# Nanobody substitutions against a DUF317 protein

The surface this nanobody covers is a patchwork of loops and short helices, with acidic side chains lying among prolines and tryptophan. It belongs to a DUF317 domain-containing protein from Streptacidiphilus.

Target sequence: MLTDHEATAVLDLITRRGWAVVATPDGNVHGTSPDGRIYLAWLPEDPSAWSRGIIWDLHVRPEHGPGWRQEFGPDTPSTAVAAFLAALLAPVA

Starting nanobody: QVQLVESGGGLVQAEGSLRLSCLVSGDTFSSLRLGWYRQAPGKQREFVARISRRGFTDYADSVRGRFTISKDNSKKTLYLQMGSLQPEDTAVYYCRLLSNNGYWGQGTQVTVSS

A model of the two together, with the target as the first chain:
């Protein structure tokens, strides 16, 4: 499950950043950033996600402004998802 | 090492049916997430159907309700049952591992005549 190479780039990133990470028995993974403002799910075995063609679900509650979400499908490389997330987490200059 | 071998393609008349098979070599078939893709002449390869490890399925809108993806773990085989075939379904059909850079089969030609 946590050794599944399909998600390794993303899961390694959030682990290094100290996120709270839960792997469920069904094979899905959920992460929450330390400040609680970002939620990320990897949903390779979720029937609703599969029927919608998604595998990654990202919810963001910024300190200022409206919340937003981003979804990615199984054809999106996990390294591209990791790059997206890394850019989101980068300090503002 | 995983190898994918497609078969079952051929010539079929419109409104006909065809079943494609993909034999998957390797020890881990039941743990794989697998899919079917197709490429028509002059077009980019496109998604057709995919199946999760636990058997959840998804389909391209253009084939939903007409095609069924399934697998048989004991035979290490992925299937695509194609019904109500139309000329626009004419393509080379590929079996694929759903991973970062998953392996593709060599493809099997499906030709639908009107």
């Amino acid at each position: 499950m946590l050794t599944d190479h399909e998600a390794t780039a993303v899961l390694d990133l959030i682990t290094r950043r100290g996120w709270a990470v839960v792997a469920t028995p069904d094979g899905n993974v959920h992460g929450t950033s330390p400040d609680g403002r970002i939620y990320l799910a990897w949903l390779p075995e979720d029937p609703s996600a599969w029927s919608r063609g998604i595998i990654w679900d990202l919810h963001v509650r910024p300190e200022h402004g409206p919340g937003w979400r981003q979804e990615f499908g199984p054809d999106t490389p996990s390294t591209a998802v990791a790059a997206f997330l890394a850019a989101l987490l980068a300090p503002v200059a | 090492q995983v190898q994918l071998v497609e078969s079952g393609g051929g010539l079929v008349q419109a409104e006909g049916s065809l079943r494609l098979s993909c034999l998957v070599s390797g020890d881990t078939f039941s743990s794989l997430r697998l899919g079917w893709y197709r490429q028509a002449p002059g077009k980019q390869r496109e998604f057709v159907a995919r199946i999760s490890r636990r058997g959840f399925t998804d389909y391209a809108d253009s084939v939903r309700g007409r095609f069924t993806i399934s697998k048989d773990n004991s035979k290490k085989t992925l299937y695509l049952q194609m019904g109500s075939l139309q000329p626009e379904d004419t393509a080379v059909y590929y079996c694929r591992l759903l991973s970062n850079n998953g392996y593709w089969g060599q493809g099997t030609q499906v030709t639908v005549s009107s």

Structures and binding outcomes here all come from computation, not measurement. Each round alters the template, the best design so far. Residues are numbered sequentially along each chain, without an antibody numbering scheme, and belong to the nanobody unless assigned to the target.

1. What does S99N/N100D do in CDR3? S99 grazes target E6, and N100 hydrogen-bonds to target S78. Predicted binding is stronger, and this becomes the template. N99 hydrogen-bonds to target D4 and pairs its backbone with target H5 and E6, while D100 only brushes target H5. The new bonds plausibly outweigh those lost, including R33's salt bridge to target E6, though neither substitution is tested alone.

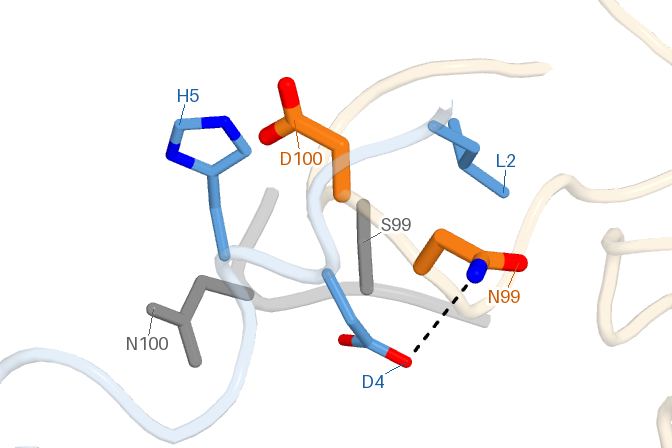
S99N/N100D near target L2, D4 and H5, with the old binder overlaid on the new pose, old side chains gray, new ones orange and target residues blue. Only one of the repeated predictions is pictured each time, with dashes for its possible hydrogen bonds; some don't hold up in repeat predictions, and the text doesn't count them.

2. How does S31G fare in CDR1? S31 makes only glancing contact with target L2. Predicted binding is essentially unchanged, so the template stays. Glycine has no steady target contact, suggesting the serine contributes little.

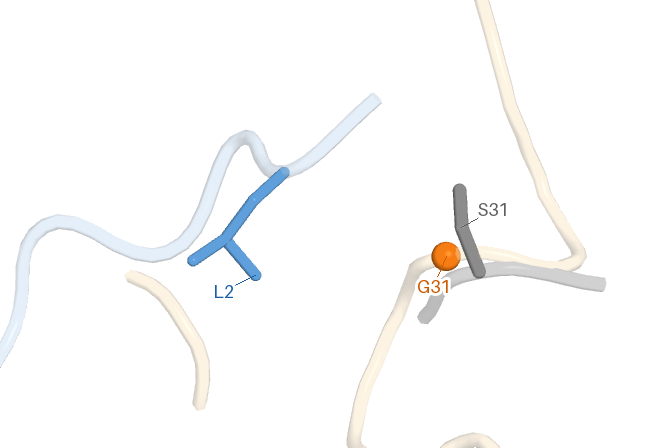
S31G beside target L2.

3. What happens with S52R/R54K in CDR2? S52 hydrogen-bonds to target E45 and rests on target W50; R54 contacts target E45 and forms a salt bridge with target D26. Predicted binding is far weaker, and no reliable pose emerges. Arginine may be too long for the serine's space, but the lysine could share the blame.

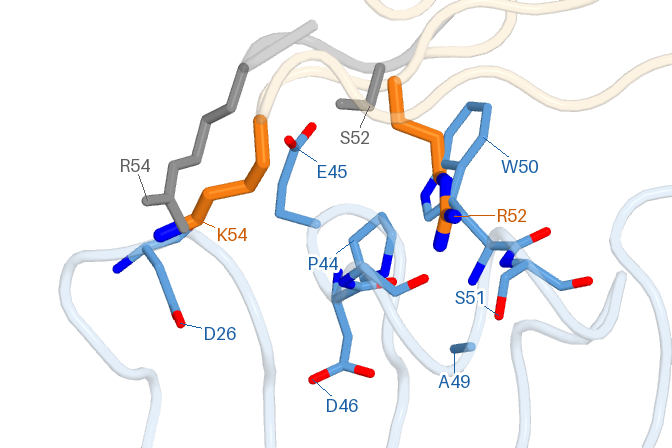
S52R/R54K overlaid on the template's pose, near target D26, E45 and W50.

4. What comes of R50L/D100G? R50, in CDR2, lies against target W50 and P74 and forms a salt bridge with target D75, while D100 skims target H5. Predicted binding weakens. The pose shifts, with L50 against target H5 and W50 and the G100 backbone bonded to target T8. Leucine cannot pair with a carboxylate, and framework residue Y37 also leaves target D75, so losing that anchor is a likely cause.

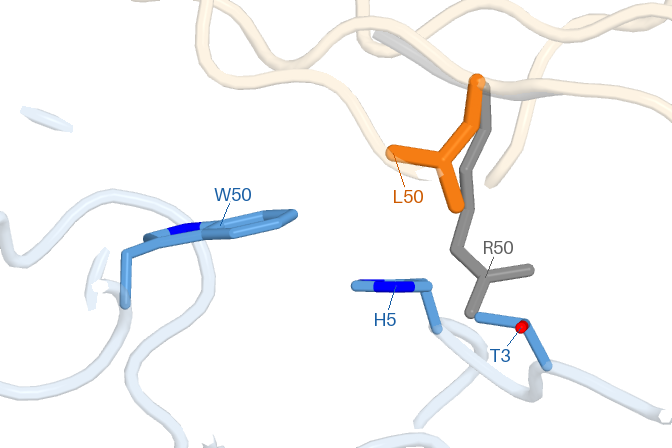
R50L near target T3, H5 and W50, with the old binder overlaid on the new pose.

5. Does R53K make a difference in CDR2? R53 hydrogen-bonds to the backbone of target D26 and holds target E45 through packing and a backbone hydrogen bond. Predicted binding stays about level, and the template is retained. Lysine gives up the first bond but keeps both contacts with target E45, which may be the ones that matter.

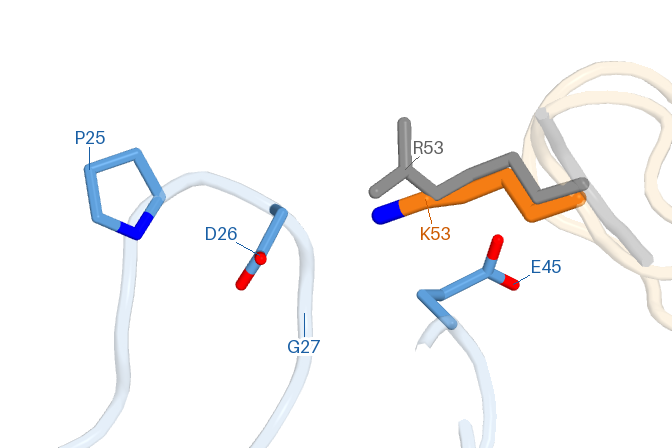
R53K near target D26 and E45.

6. How about L32V/R50F/S52P? L32, in CDR1, leans on target L2, R50 pairs with target D75, and S52 bonds to target E45. The result is much weaker predicted binding, without a trustworthy pose. Phenylalanine and proline cannot donate hydrogen bonds to those acids, a possible explanation, although the three substitutions cannot be separated.

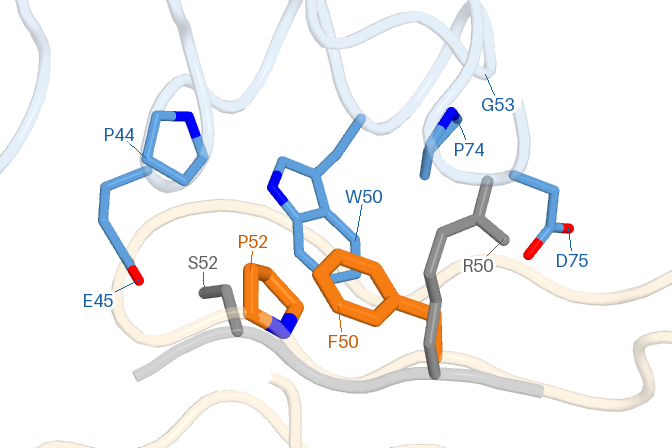
R50F/S52P overlaid on the template's pose, near target E45, W50 and D75.

7. Where does R50G/S52T lead? Both original residues touch target W50, with R50 also holding target D75 and S52 holding target E45. Predicted binding falls sharply. In a shifted pose, T52 keeps the hydrogen bond, but G50 hardly reaches target W50 and Y37 again loses target D75. This points toward the missing arginine without clearing the threonine.

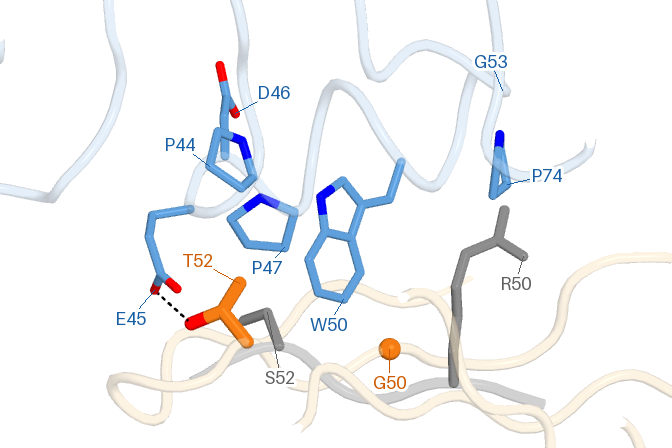
R50G/S52T near target E45, W50 and P74.

8. What is the effect of R33Y in CDR1? R33 forms a salt bridge with target D4 and packs against target P44. Predicted binding is far weaker. Tyrosine contacts target W42 and P44 and hydrogen-bonds to target E45, but the pose moves and N99 lets go of target D4. A long, positive side chain here may help keep the nanobody in register.

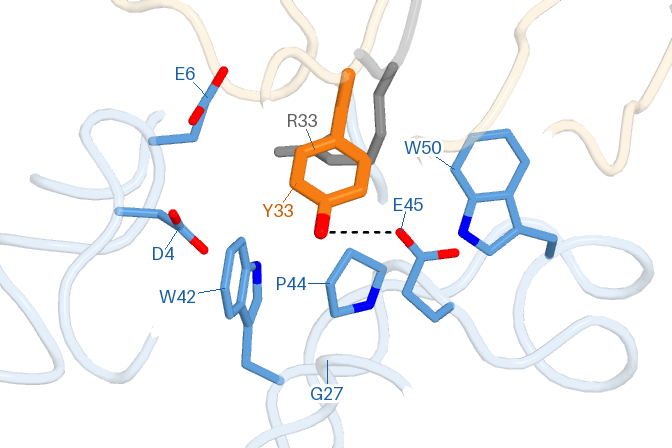
R33Y near target D4, W42, P44 and E45.

9. How does F56N play out in CDR2? F56 spreads across target E45, D46, P47 and W50. Predicted binding is weaker. Asparagine hydrogen-bonds to target E45 and still touches target P47 and W50, but a small amide probably covers proline and tryptophan less well than an aromatic ring.

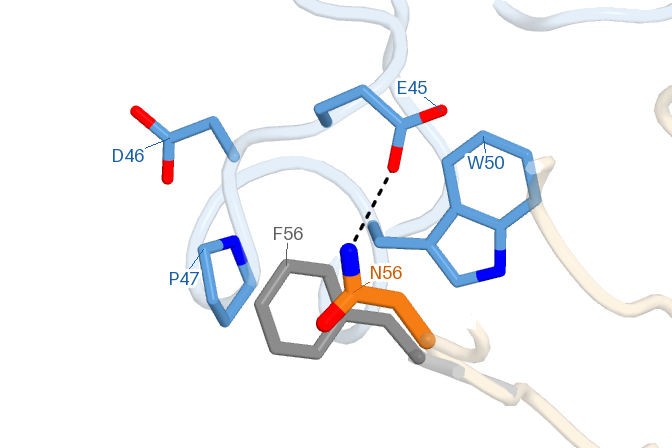
F56N near target E45, D46, P47 and W50.

10. What does N101L do in CDR3? N101 hydrogen-bonds to target E6. Predicted binding strengthens, making this the template. L101 bonds to target E6 through its backbone and packs against both that residue and target D75; elsewhere, R33 and F56 gain contacts with target W50. Leucine seems to add packing while the backbone meets the polar need.

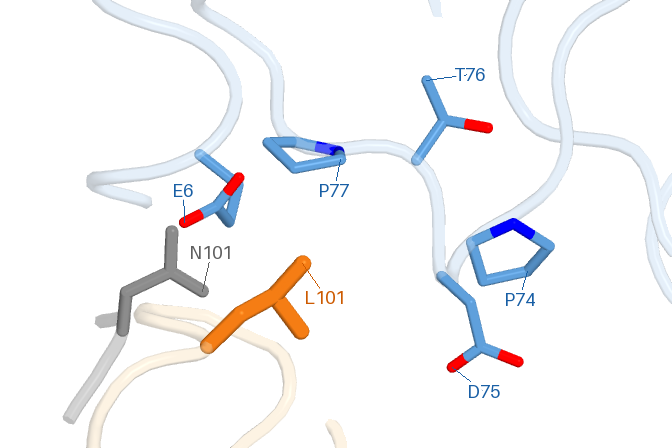
N101L near target E6 and D75.

11. What follows from D58L/D100R? D58, in CDR2, grazes target W50, S51 and G53, while D100 rests on target H5, near the like charge of target E6. Predicted binding is much weaker. L58 packs against target W50 and S51, and R100 scarcely reaches target E6. Removing a charge repulsion sounds helpful, and the contacts do not clearly explain the drop.

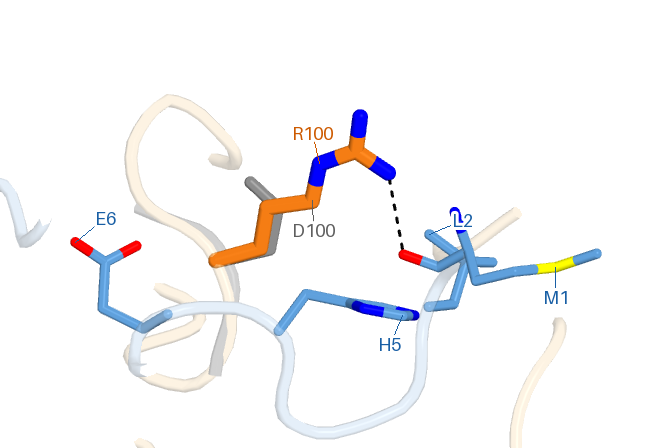
D100R near target H5 and E6.

12. How does I51V/R53N/L101K fare? I51, in CDR2, brushes target W50; R53 bonds to target D26 and forms a salt bridge with target E45; L101 packs on target E6 and D75. Predicted binding comes out weaker. V51 changes little, N53 keeps only a backbone bond to target E45, and K101 bonds to the backbone of target P74 but no longer packs on target D75. Lost charge at 53 or lost packing at 101 could be responsible.

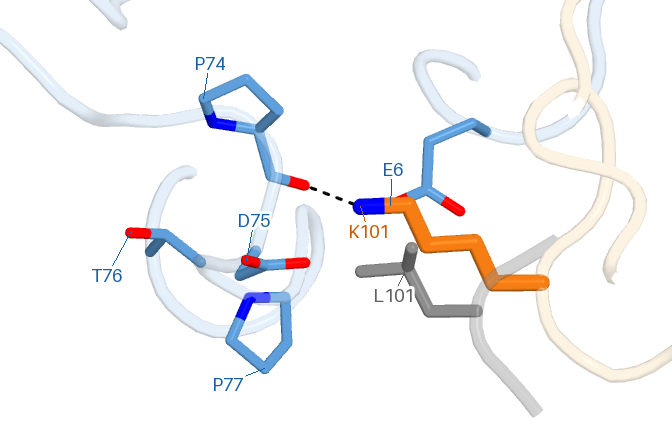
L101K near target E6, P74 and D75.

13. What happens with N99L/D100E/L101I? These CDR3 residues together hold target D4, H5 and E6, with L101 also reaching target D75. Predicted binding is far weaker. L99 moves toward target W42, I55 and P74, E100 makes only faint contact, and I101 lands on target P77. The new hydrophobic contacts apparently cannot replace the loop's hydrogen bonds to the target's N-terminal segment.

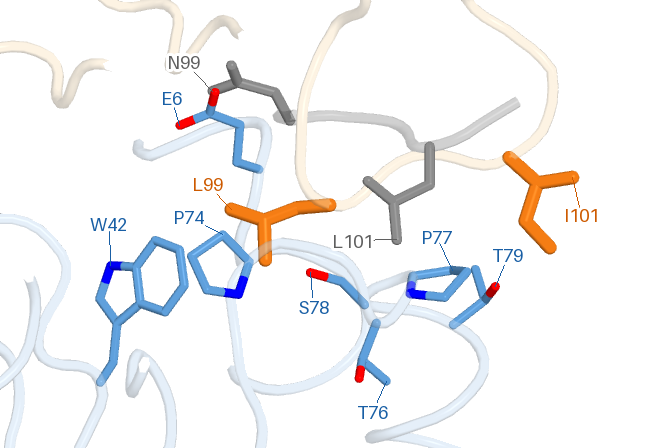
N99L/L101I near target E6, W42, P74 and P77, with the old binder overlaid on the new pose.

14. What does R33S do? R33 pairs with target D4 and now lies against target P44 and W50. Predicted binding drops steeply, leaving no dependable pose. Since both a small and an aromatic replacement fare poorly, arginine's combination of reach and charge looks important.

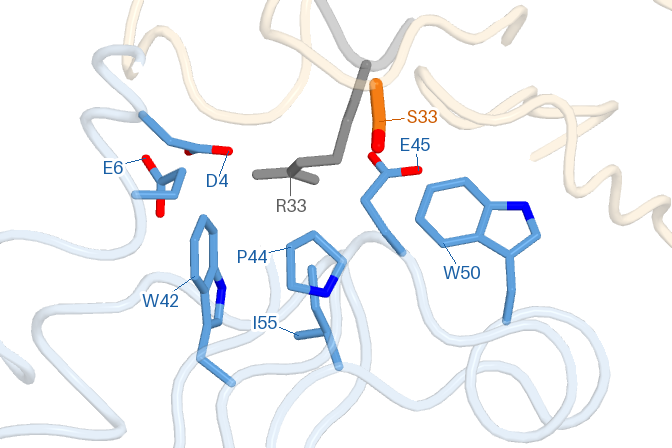
R33S overlaid on the template's pose, near target D4, P44 and W50.

15. What comes of R53K/D58S/G102R? R53 engages target D26 and E45, D58 skirts target W50, and G102 in CDR3 has no steady partner. Predicted binding is stronger, and all three enter the template. K53 stays on target E45, S58 lightly touches target W50 and S51, and R102 packs against target H5. R53K alone was neutral earlier, so the added packing or the more positive charge facing an acidic surface may explain the gain.

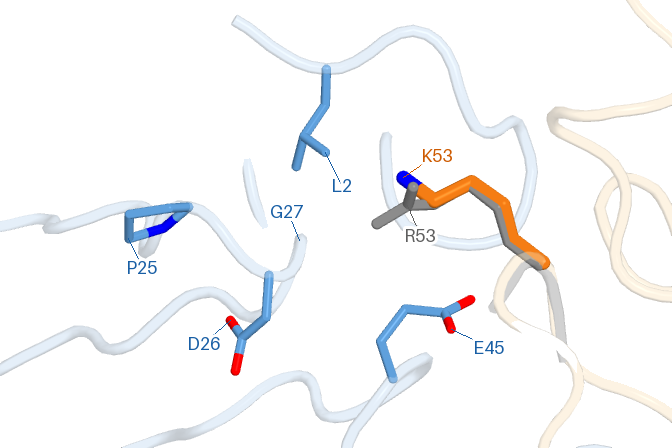
R53K near target D26 and E45.

16. How does S52N turn out? S52 hydrogen-bonds to target E45 and sits against target W50. The answer is stronger predicted binding, and the substitution is kept. Asparagine preserves both contacts, packs on target E45 and adds a hydrogen bond to the backbone of target P44, while R33 gains target W42 and I55. The amide seems just long enough to reach a second partner.

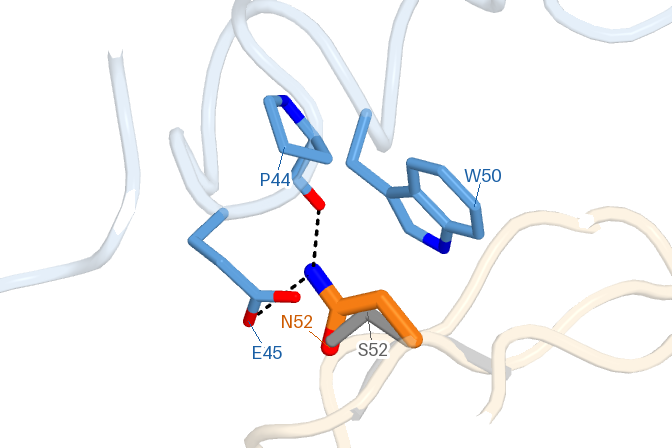
S52N near target P44, E45 and W50.

The best design carries S52N/R53K/D58S/S99N/N100D/N101L/G102R. Its modelled interface is confident, and its predicted binding is far stronger than that of the starting nanobody.

Final nanobody: QVQLVESGGGLVQAEGSLRLSCLVSGDTFSSLRLGWYRQAPGKQREFVARINKRGFTSYADSVRGRFTISKDNSKKTLYLQMGSLQPEDTAVYYCRLLNDLRYWGQGTQVTVSS

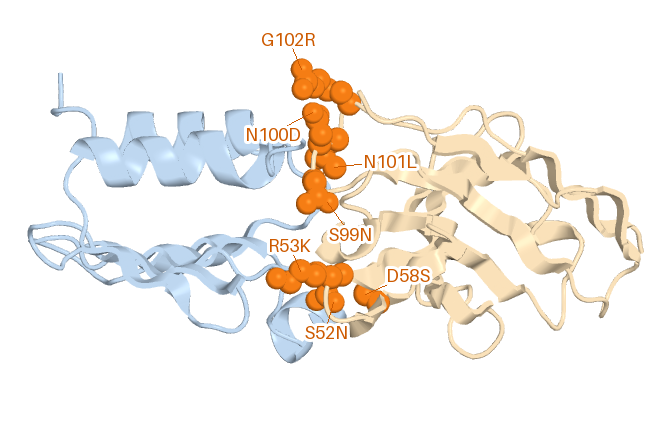
The final complex, with the target pale blue, the nanobody pale orange and side chains that differ from the start as orange spheres.

The predictions favor long, positive side chains facing this target's acids: R33 at target D4, R50 at target D75 alongside Y37 and R96, and R54 at target D26. The evidence is clearest for R33, since R50 and R54 change only in combinations, and Y37 and R96 never change. Around target P44 to W50, they favor a compact amide at 52, arginine or lysine at 53 and an aromatic ring at 56. In CDR3, they favor N99 bonded to target D4 and leucine at 101 against target E6 and D75, with S58 and R102 supported only as part of a group.

The changes to avoid, by the same predictions, are replacing R33 or R50, trading the ring at 56 for a small polar group, and giving up CDR3's hydrogen bonds for hydrophobic contact. Arginine or proline at 52 and the D58L/D100R pair also warrant caution, though the individual effects remain unresolved.